The target is a putative ATP-dependent zinc protease domain-containing protein, or possibly one domain of it.

Target sequence: MATLERIVIGRNTRIDFGKRAAGVPAKIDTGADGSAVWASNIRVDKDGVLKFSLFGEGSPHYNGKIFRRTDYSVAMVKSASGHEIIKYRTHFTIRLGGRKMKVLFGLSDRSNHTYPVLIGRRTLQGKFVVDVGVNEIESPKRLQTANLNKELAKNPHKFYKKYHKPKEEAS

Starting minibinder: MEKKYYEAKTKEELIEIMFEIIESLKGQEVNVKNGKELEGGELLLKIIIKVKDKIFILREIPN

Structure prediction before any mutation:
């Protein structure tokens, strides 16, 4: 009788969205229930078809292709500012840790996040073990401690200006 | 399983009804499936919205 082997992955990794986007950086987030991916131009047309492009301006994986979905989920929720916003989710088949799987992704503008993809508990459950000590990619916005210390020592005023703003990192 | 039926003469009206239903559900996440059905030589829009044990069936009717 065969047992399902759980796959060890790091706190971050690279995933593939089929042939269209290979090696996409992803944050593995055991504190998040669902998964999310950067998407742009998200709308529903007059035939009720959900349309969007994966990623957006500034992403090396962005090519402007329009995806069309006739099967999706939607909710109308209030934003932090009190305005109503519409959230869409749809499936993609991805490769994560060498495993091909169909995953439900929330579509959102993640242009200001370190990672274009977030992988949550529903995707990980039963299939993966996360080794938080394993960094399979360096954070695009993080500098190694040595580099930060060098930058601070060179020009403390410029360093504080650069890092003064409220934290707007991924979340 | 509770079913509710909605009809409209235009696709635009049908989409408006879809979002009114979604808004009335106050943040509940619904599954939407859409397609077209051939009726009397016309391809007419059909939208199915599912949430928990409710189904909303939205159909475009001929002019």
């Amino acid at each position: 009788m065969a047992t399902l082997e759980r796959i060890v992955i790091g706190r971050n990794t690279r995933i593939d969205f089929g042939k269209r986007a290979a090696g996409v950086p992803a944050k593995i987030d055991t504190g998040a229930d669902g998964s999310a991916v950067w998407a742009s131009n998200i709308r529903v047309d007059k035939d009720g078809v959900l349309k969007f492009s994966l990623f957006g301006e500034g992403s090396p994986h962005y090519n402007g292709k329009i995806f069309r979905r006739t099967d999706y989920s939607v909710a109308m929720v209030k934003s932090a500012s009190g305005h109503e916003i519409i959230k869409y989710r749809t499936h993609f088949t991805i490769r994560l840790g060498g495993r091909k799987m169909k995953v439900l992704f929330g579509l959102s503008d993640r242009s200001n996040h370190t990672y274009p993809v977030l992988i949550g508990r529903r995707t990980l459950q039963g299939k993966f073990v996360v080794d938080v000590g394993v960094n399979e990619i360096e954070s695009p916005k993080r500098l190694q401690t040595a580099n930060l210390n060098k930058e601070l020592a060179k020009n403390p005023h410029k360093f504080y200006k650069k890092y003064h703003k409220p934290k707007e990192e991924a979340s | 399983m509770e079913k509710k039926y909605y009809e409209a003469k235009t696709k635009e009206e049908l989409i408006e009804i879809m979002f009114e239903i979604i808004e009335s559900l106050k943040g509940q996440e619904v599954n939407v499936k859409n397609g077209k059905e051939l009726e009397g030589g016309e391809l007419l829009l059909k939208i199915i919205i599912k949430v928990k044990d409710k189904i909303f069936i939205l159909r475009e009717i001929p002019n």

All structures and changes in binding described here are computer predictions, not measurements.

Q: What does F19→M do in the binder's first helix?

A: It comes out behind the starting design in the prediction. F19 rests against the target's V44, whereas methionine leaves V44 and only grazes the target's I86. Binder K26 gains a salt bridge to target E84, but that apparently cannot make up for trading a broad, rigid ring for a thin, flexible chain.

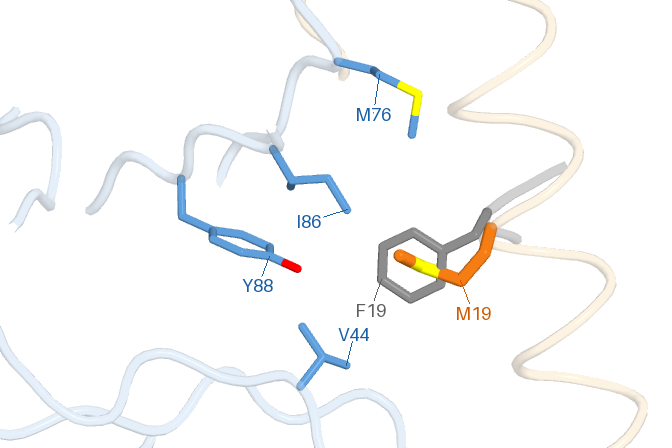
Binder F19→M near target V44, M76, I86 and Y88, with the old side chain in gray, the new one in orange and target residues in blue. These views use one predicted model apiece and draw its polar contacts as dashes; the description keeps to bonds found in a majority of the models.

Q: How does F19→L fare?

A: It is predicted to weaken binding greatly. Leucine is hydrophobic too, but it loses the contact with target V44 and finds no lasting replacement. Its shorter reach is a likely cause.

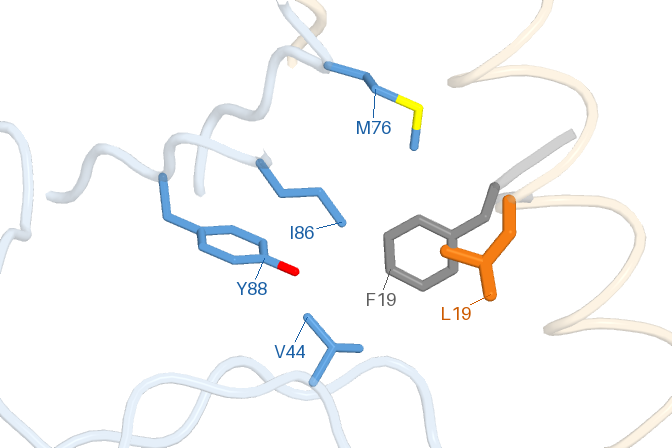
Binder F19→L, shown with target V44, M76, I86 and Y88.

Q: What happens with V32→F, in the binder's second strand?

A: This mutant ranks far worse. V32 forms a backbone hydrogen bond with the target's Y72 and lies against that residue, helping to pair a binder strand with a target strand. With phenylalanine, the complex cannot be modelled with confidence. The ring may be too bulky here, though there is no reliable structure to check.

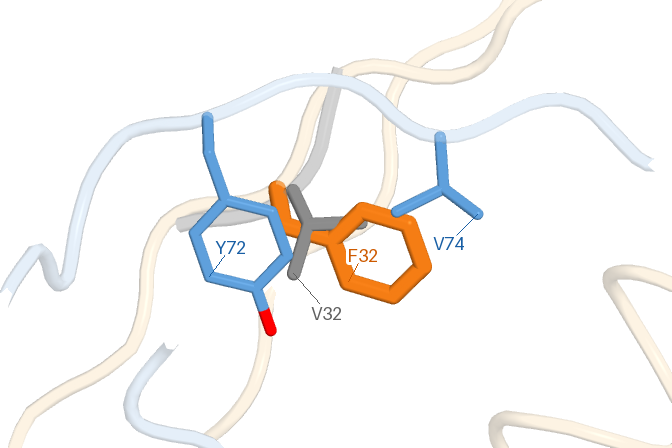
Binder V32→F beside target Y72 and V74.

Q: And V30→A, on the same strand?

A: Predicted affinity decreases sharply, and the binder's placement becomes uncertain. V30 hydrogen bonds through its backbone to the target's V74, which alanine could in principle also do. Valine, however, branches at its first side-chain carbon, a shape that favors strands, so it may help hold the backbone ready for pairing.

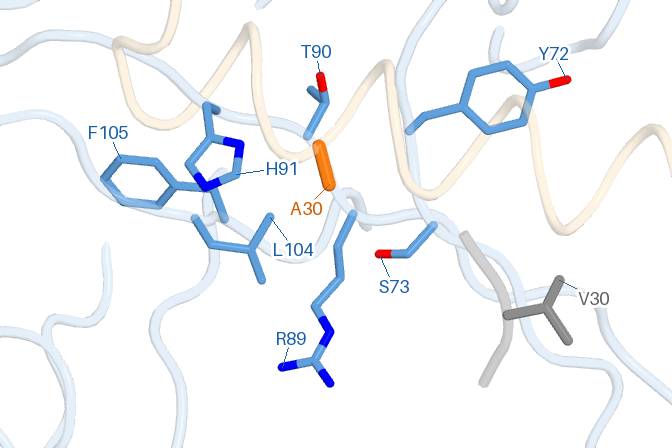
The V30→A mutant laid onto the earlier design's pose, with target Y72, S73, R89, T90, H91, L104 and F105.

Q: What is the effect of E29→L, in the loop just before that strand?

A: The mutant is far inferior by the score. E29 lies against the target's S73 and A75, hydrogen bonds to S73 and forms a salt bridge with the target's R89. Leucine's side chain can make neither polar interaction, which may be why no dependable binding arrangement emerges.

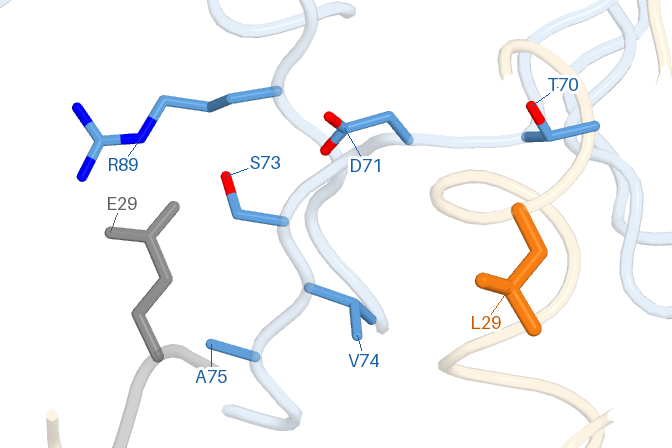
The E29→L mutant placed on the earlier design's pose, with target T70, D71, S73, V74, A75 and R89.

Q: What about E29→Q?

A: It comes out far behind in the prediction. Glutamine hydrogen bonds to target S73, R89 and the backbone of V74, but being neutral, it cannot keep the salt bridge. Elsewhere, binder K26 gains contact with target M76 and E84, and binder V30 with target V74, while binder K33 leaves target D71. The missing charge may contribute, but the contacts do not account for so large a drop.

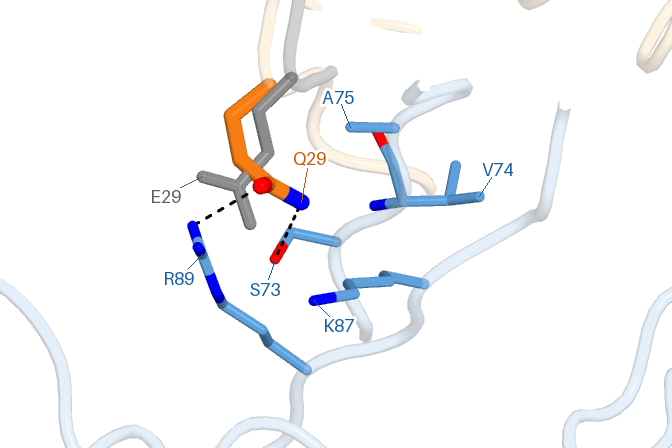
Binder E29→Q among target S73, V74, A75, K87 and R89.

Q: Back on the first helix, what does F19→D do?

A: It ranks much worse. The contact with target V44 disappears, and aspartate makes no consistent contact of its own. A short, charged side chain is probably a poor match for this nonpolar surface.

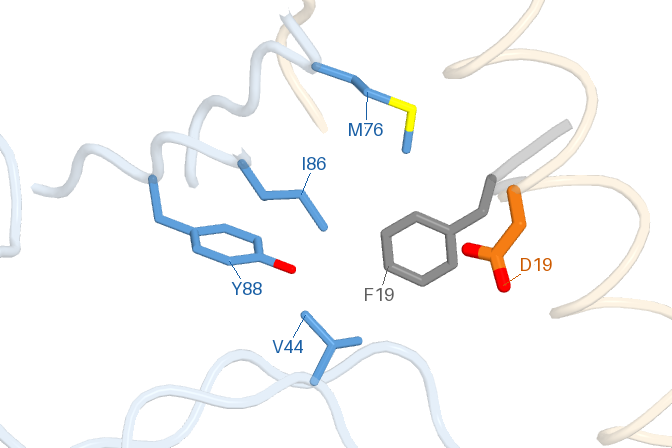
Binder F19→D with target V44, M76, I86 and Y88.

Q: How does I22→M, a turn further along the helix, compare?

A: Predicted affinity decreases a great deal. I22 sits against the target's V74, and methionine keeps that contact while also reaching the target's M76. The contacts therefore do not explain the result. Isoleucine's compact, branched shape may fit better between the binder's helix and the paired strands.

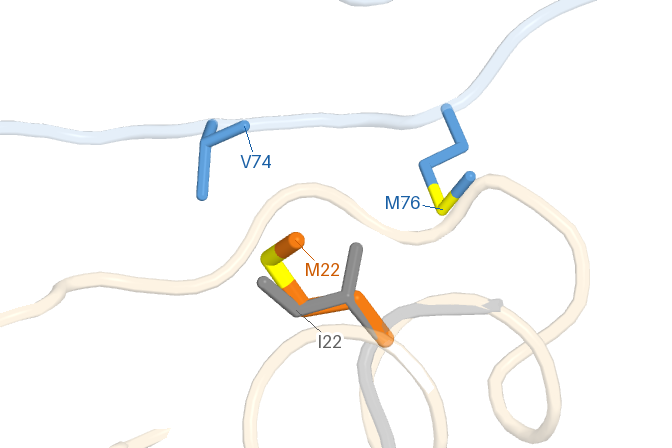
I22→M near target V74 and M76, with the old binder laid onto the new pose.

Q: What comes of V30→I?

A: The mutant is inferior by the score. Isoleucine keeps the backbone hydrogen bond to target V74 and adds side-chain contact with it. Binder K26 gains contact with target M76 and a salt bridge to target E84, and binder E23 is no longer close to the like charge of E84. The visible loss is binder E29's contact with target A75. These mostly favorable-looking changes leave the outcome unexplained, although the larger side chain may disturb the fit.

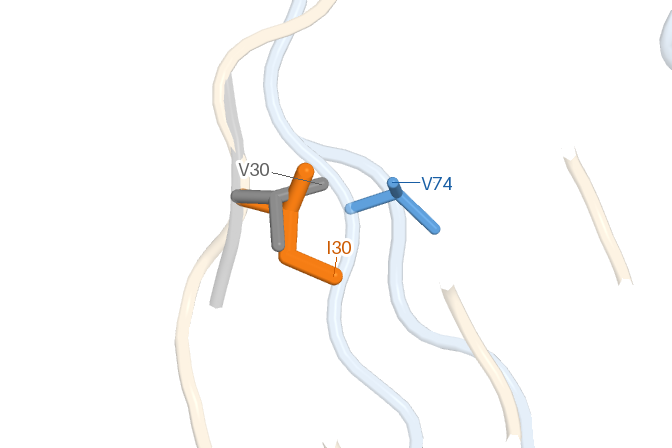
V30→I next to target V74, with the old binder superimposed on the new pose.

Q: And V30→S?

A: It is predicted to weaken binding severely, and the modelled complex is unreliable. Serine, like alanine, is small and unbranched. Both fare worse than isoleucine, which supports the idea that a branched hydrophobic residue steadies the pairing with target V74.

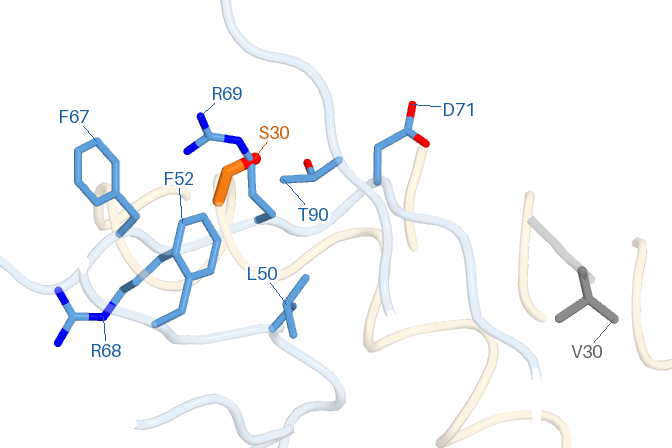
The V30→S mutant laid onto the earlier design's pose, with target L50, F52, F67, R68, R69, D71 and T90.

Q: What does E23→K do in the first helix?

A: It comes out ahead in the prediction and becomes the running best. E23 touches the target's M76 but puts a negative charge near the target's E84, which is also negative. Lysine keeps the M76 contact, lies against E84 and forms a salt bridge with it. Turning repulsion into attraction is the likely source of the gain, and the next mutants are built with K23 in place.

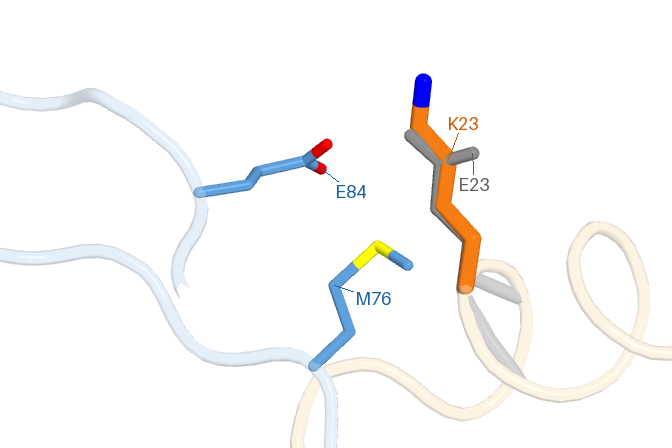
Binder E23→K beside target M76 and E84.

Q: How does F19→V perform on this background?

A: It ranks far worse than the running best. Valine has no stable contact with the target, so the interaction with target V44 is gone, and binder E29 also slips away from target A75. As with leucine, hydrophobicity seems to be of little use without enough reach.

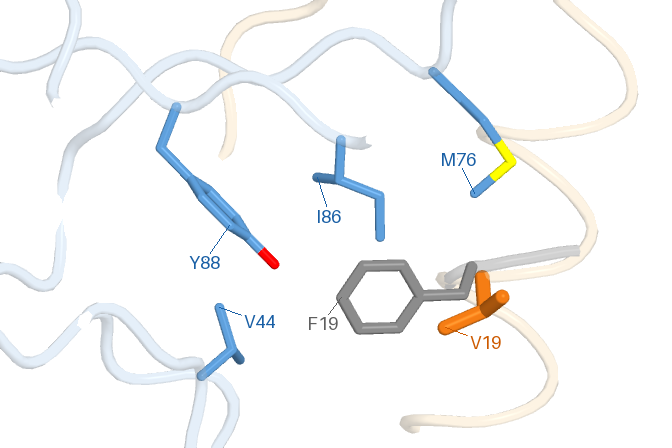
Binder F19→V near target V44, M76, I86 and Y88.

Q: What happens with E29→D?

A: Predicted affinity decreases. In the running best, E29 lies along target S73, A75 and R89, with a hydrogen bond to S73 and a salt bridge to R89. Aspartate, shorter by a carbon, retains only the salt bridge. Charge alone thus seems insufficient, and glutamate's length probably lets it engage S73 and R89 together.

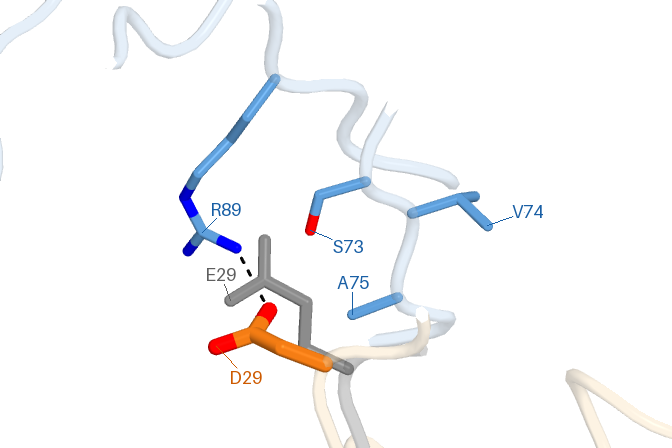
Binder E29→D with target S73, V74, A75 and R89.

Q: What about K11→L, early in the first helix?

A: The mutant is much inferior by the score. K11 only brushes the target's K46 and D47, and leucine only brushes K46. Such faint contacts do not explain the size of the loss. Lysine may offer a longer-range attraction to D47, or simply suit an exposed position better than leucine does.

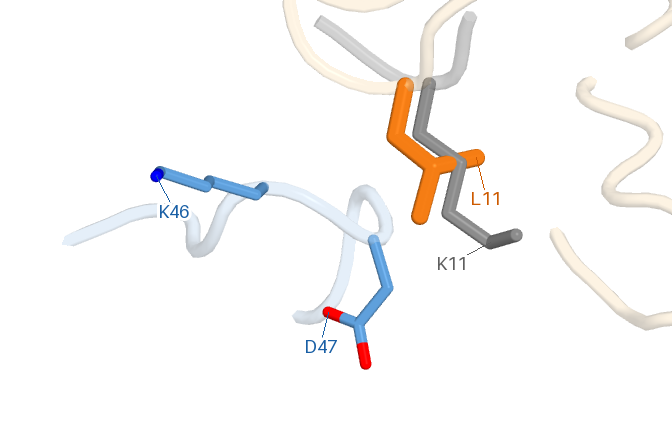
Binder K11→L near target K46 and D47.

Q: What is the result of F19→A?

A: It falls far behind in the prediction. With the ring removed, this position no longer holds any contact with the target, and binder K36 also loses its salt bridge to target D47. Leaving a gap beside target V44 may loosen the interface beyond the mutation itself.

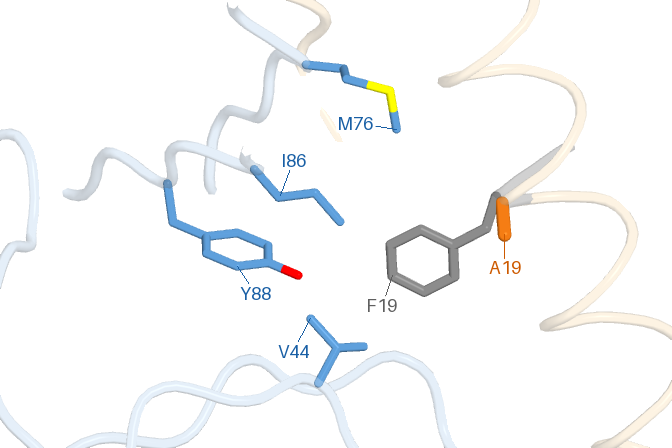
Binder F19→A, drawn with target V44, M76, I86 and Y88.

Q: How does E29→G fare?

A: It ranks worse. Glycine gives up the side-chain bonds to target S73 and R89 and merely skims target V74 and A75, while the backbone of binder V30 picks up a hydrogen bond to S73. Glycine's drop is smaller than those of leucine and glutamine, though on a different background, so lost charge cannot by itself explain the pattern. The new bond or a more flexible loop may partly compensate.

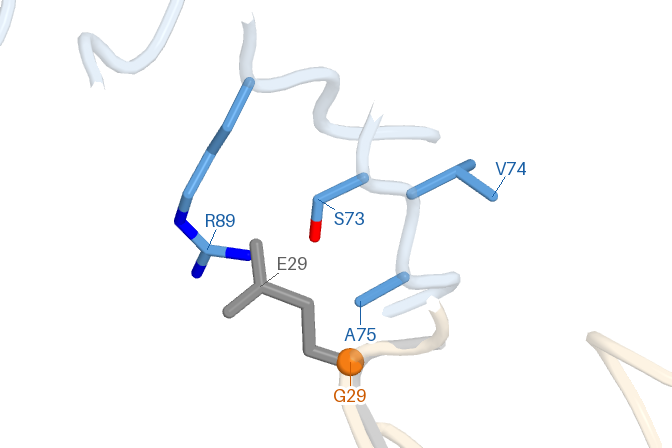
Binder E29→G near target S73, V74, A75 and R89.

Q: What does V32→M do to the second strand?

A: It is predicted to weaken binding. Methionine preserves both the backbone hydrogen bond and the contact with target Y72, and extends to target V74, so no lost contact explains the decline. Taken with phenylalanine, the result suggests that this position prefers valine's compact, strand-favoring shape to a larger side chain.

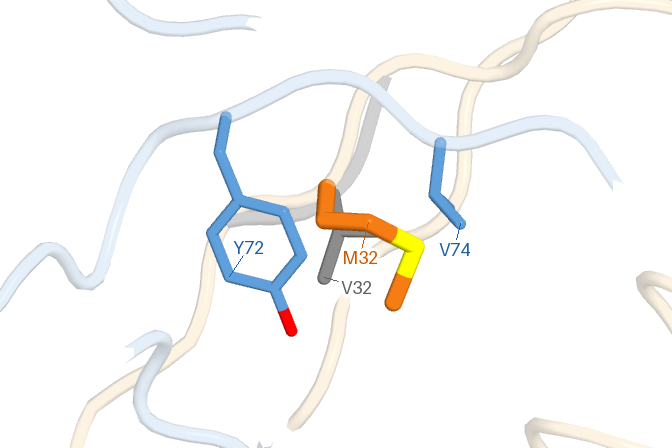
Binder V32→M beside target Y72 and V74.

Q: And I15→H, in the first helix?

A: Predicted affinity decreases steeply. I15 leans on the target's K46, presumably on the nonpolar stem of the lysine. The more polar histidine has only glancing contact with target V44, D45 and K46. Binder N34 gains a hydrogen bond to the backbone of target T70, while binder E29 loses touch with target A75. Loss of the snug hydrophobic contact is a plausible cause.

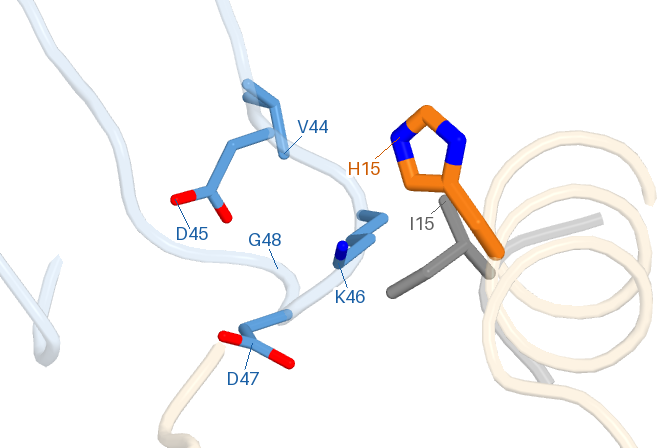
Binder I15→H with target V44, D45, K46, D47 and G48.

Q: What is the effect of N34→T, in the second strand?

A: The mutant is superior by the score and becomes the running best. N34 touches target T70, pairs with its backbone and hydrogen bonds to the backbone of target G48. Threonine keeps the contact and pairing with T70, bonds to the backbone of target D47 instead, and nestles against target G48 and V49. Binder K36 also settles against D47. Threonine probably suits this spot because it combines a hydroxyl for hydrogen bonding, a methyl for nonpolar contact and a strand-favoring branch.

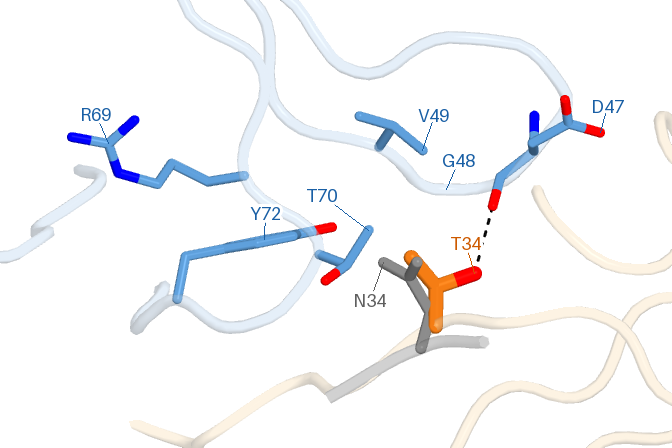
Binder N34→T among target D47, G48, V49, R69, T70 and Y72.

Q: Which design is best overall?

A: The design carrying E23→K and N34→T, which ranks far better than the start and has a confidently predicted interface.

Final sequence: MEKKYYEAKTKEELIEIMFEIIKSLKGQEVNVKTGKELEGGELLLKIIIKVKDKIFILREIPN

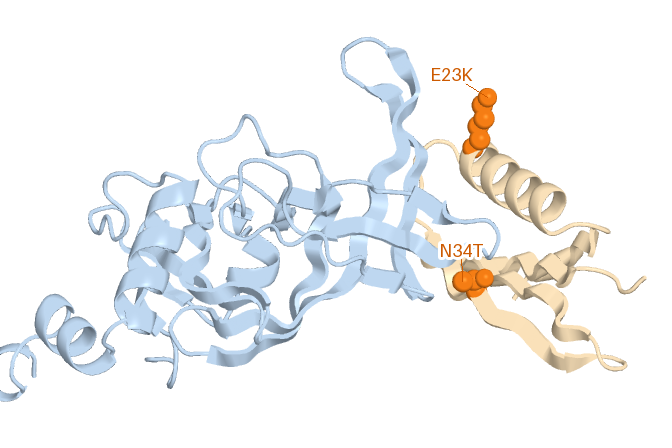
The whole final complex, with the target in pale blue, the binder in pale orange and the side chains that differ from the start as orange spheres.

Q: What does this target want from a binder?

A: The predictions favor a binder that pairs its backbone with the target's, through binder G27, V30, V32 and T34 opposite target M76, V74, Y72 and T70. Valine is preferred at binder positions 30 and 32, and threonine at 34, where it also fits against the target's D47 to V49 stretch.

On the helix, they favor hydrophobic side chains of particular shapes: binder I15 against target K46, the ring of binder F19 against target V44 and I86, and binder I22 against target V74. Complementary charges complete the interface, with binder K23 meeting target E84, binder E29 meeting target R89, and binder K36 meeting target D47. Binder K11 is also preferred to leucine despite its slight contact. Binder K33 and L45 touch target D71 and D47, respectively, but like G27 and K36 are untested.

The predictions disfavor a negative charge beside target E84, a smaller side chain at binder position 19, a shorter or neutral one at 29, and a change in size at 30 or added bulk at 22 and 32. Extra contacts alone are a poor guide, since several mutants gain them and still rank worse.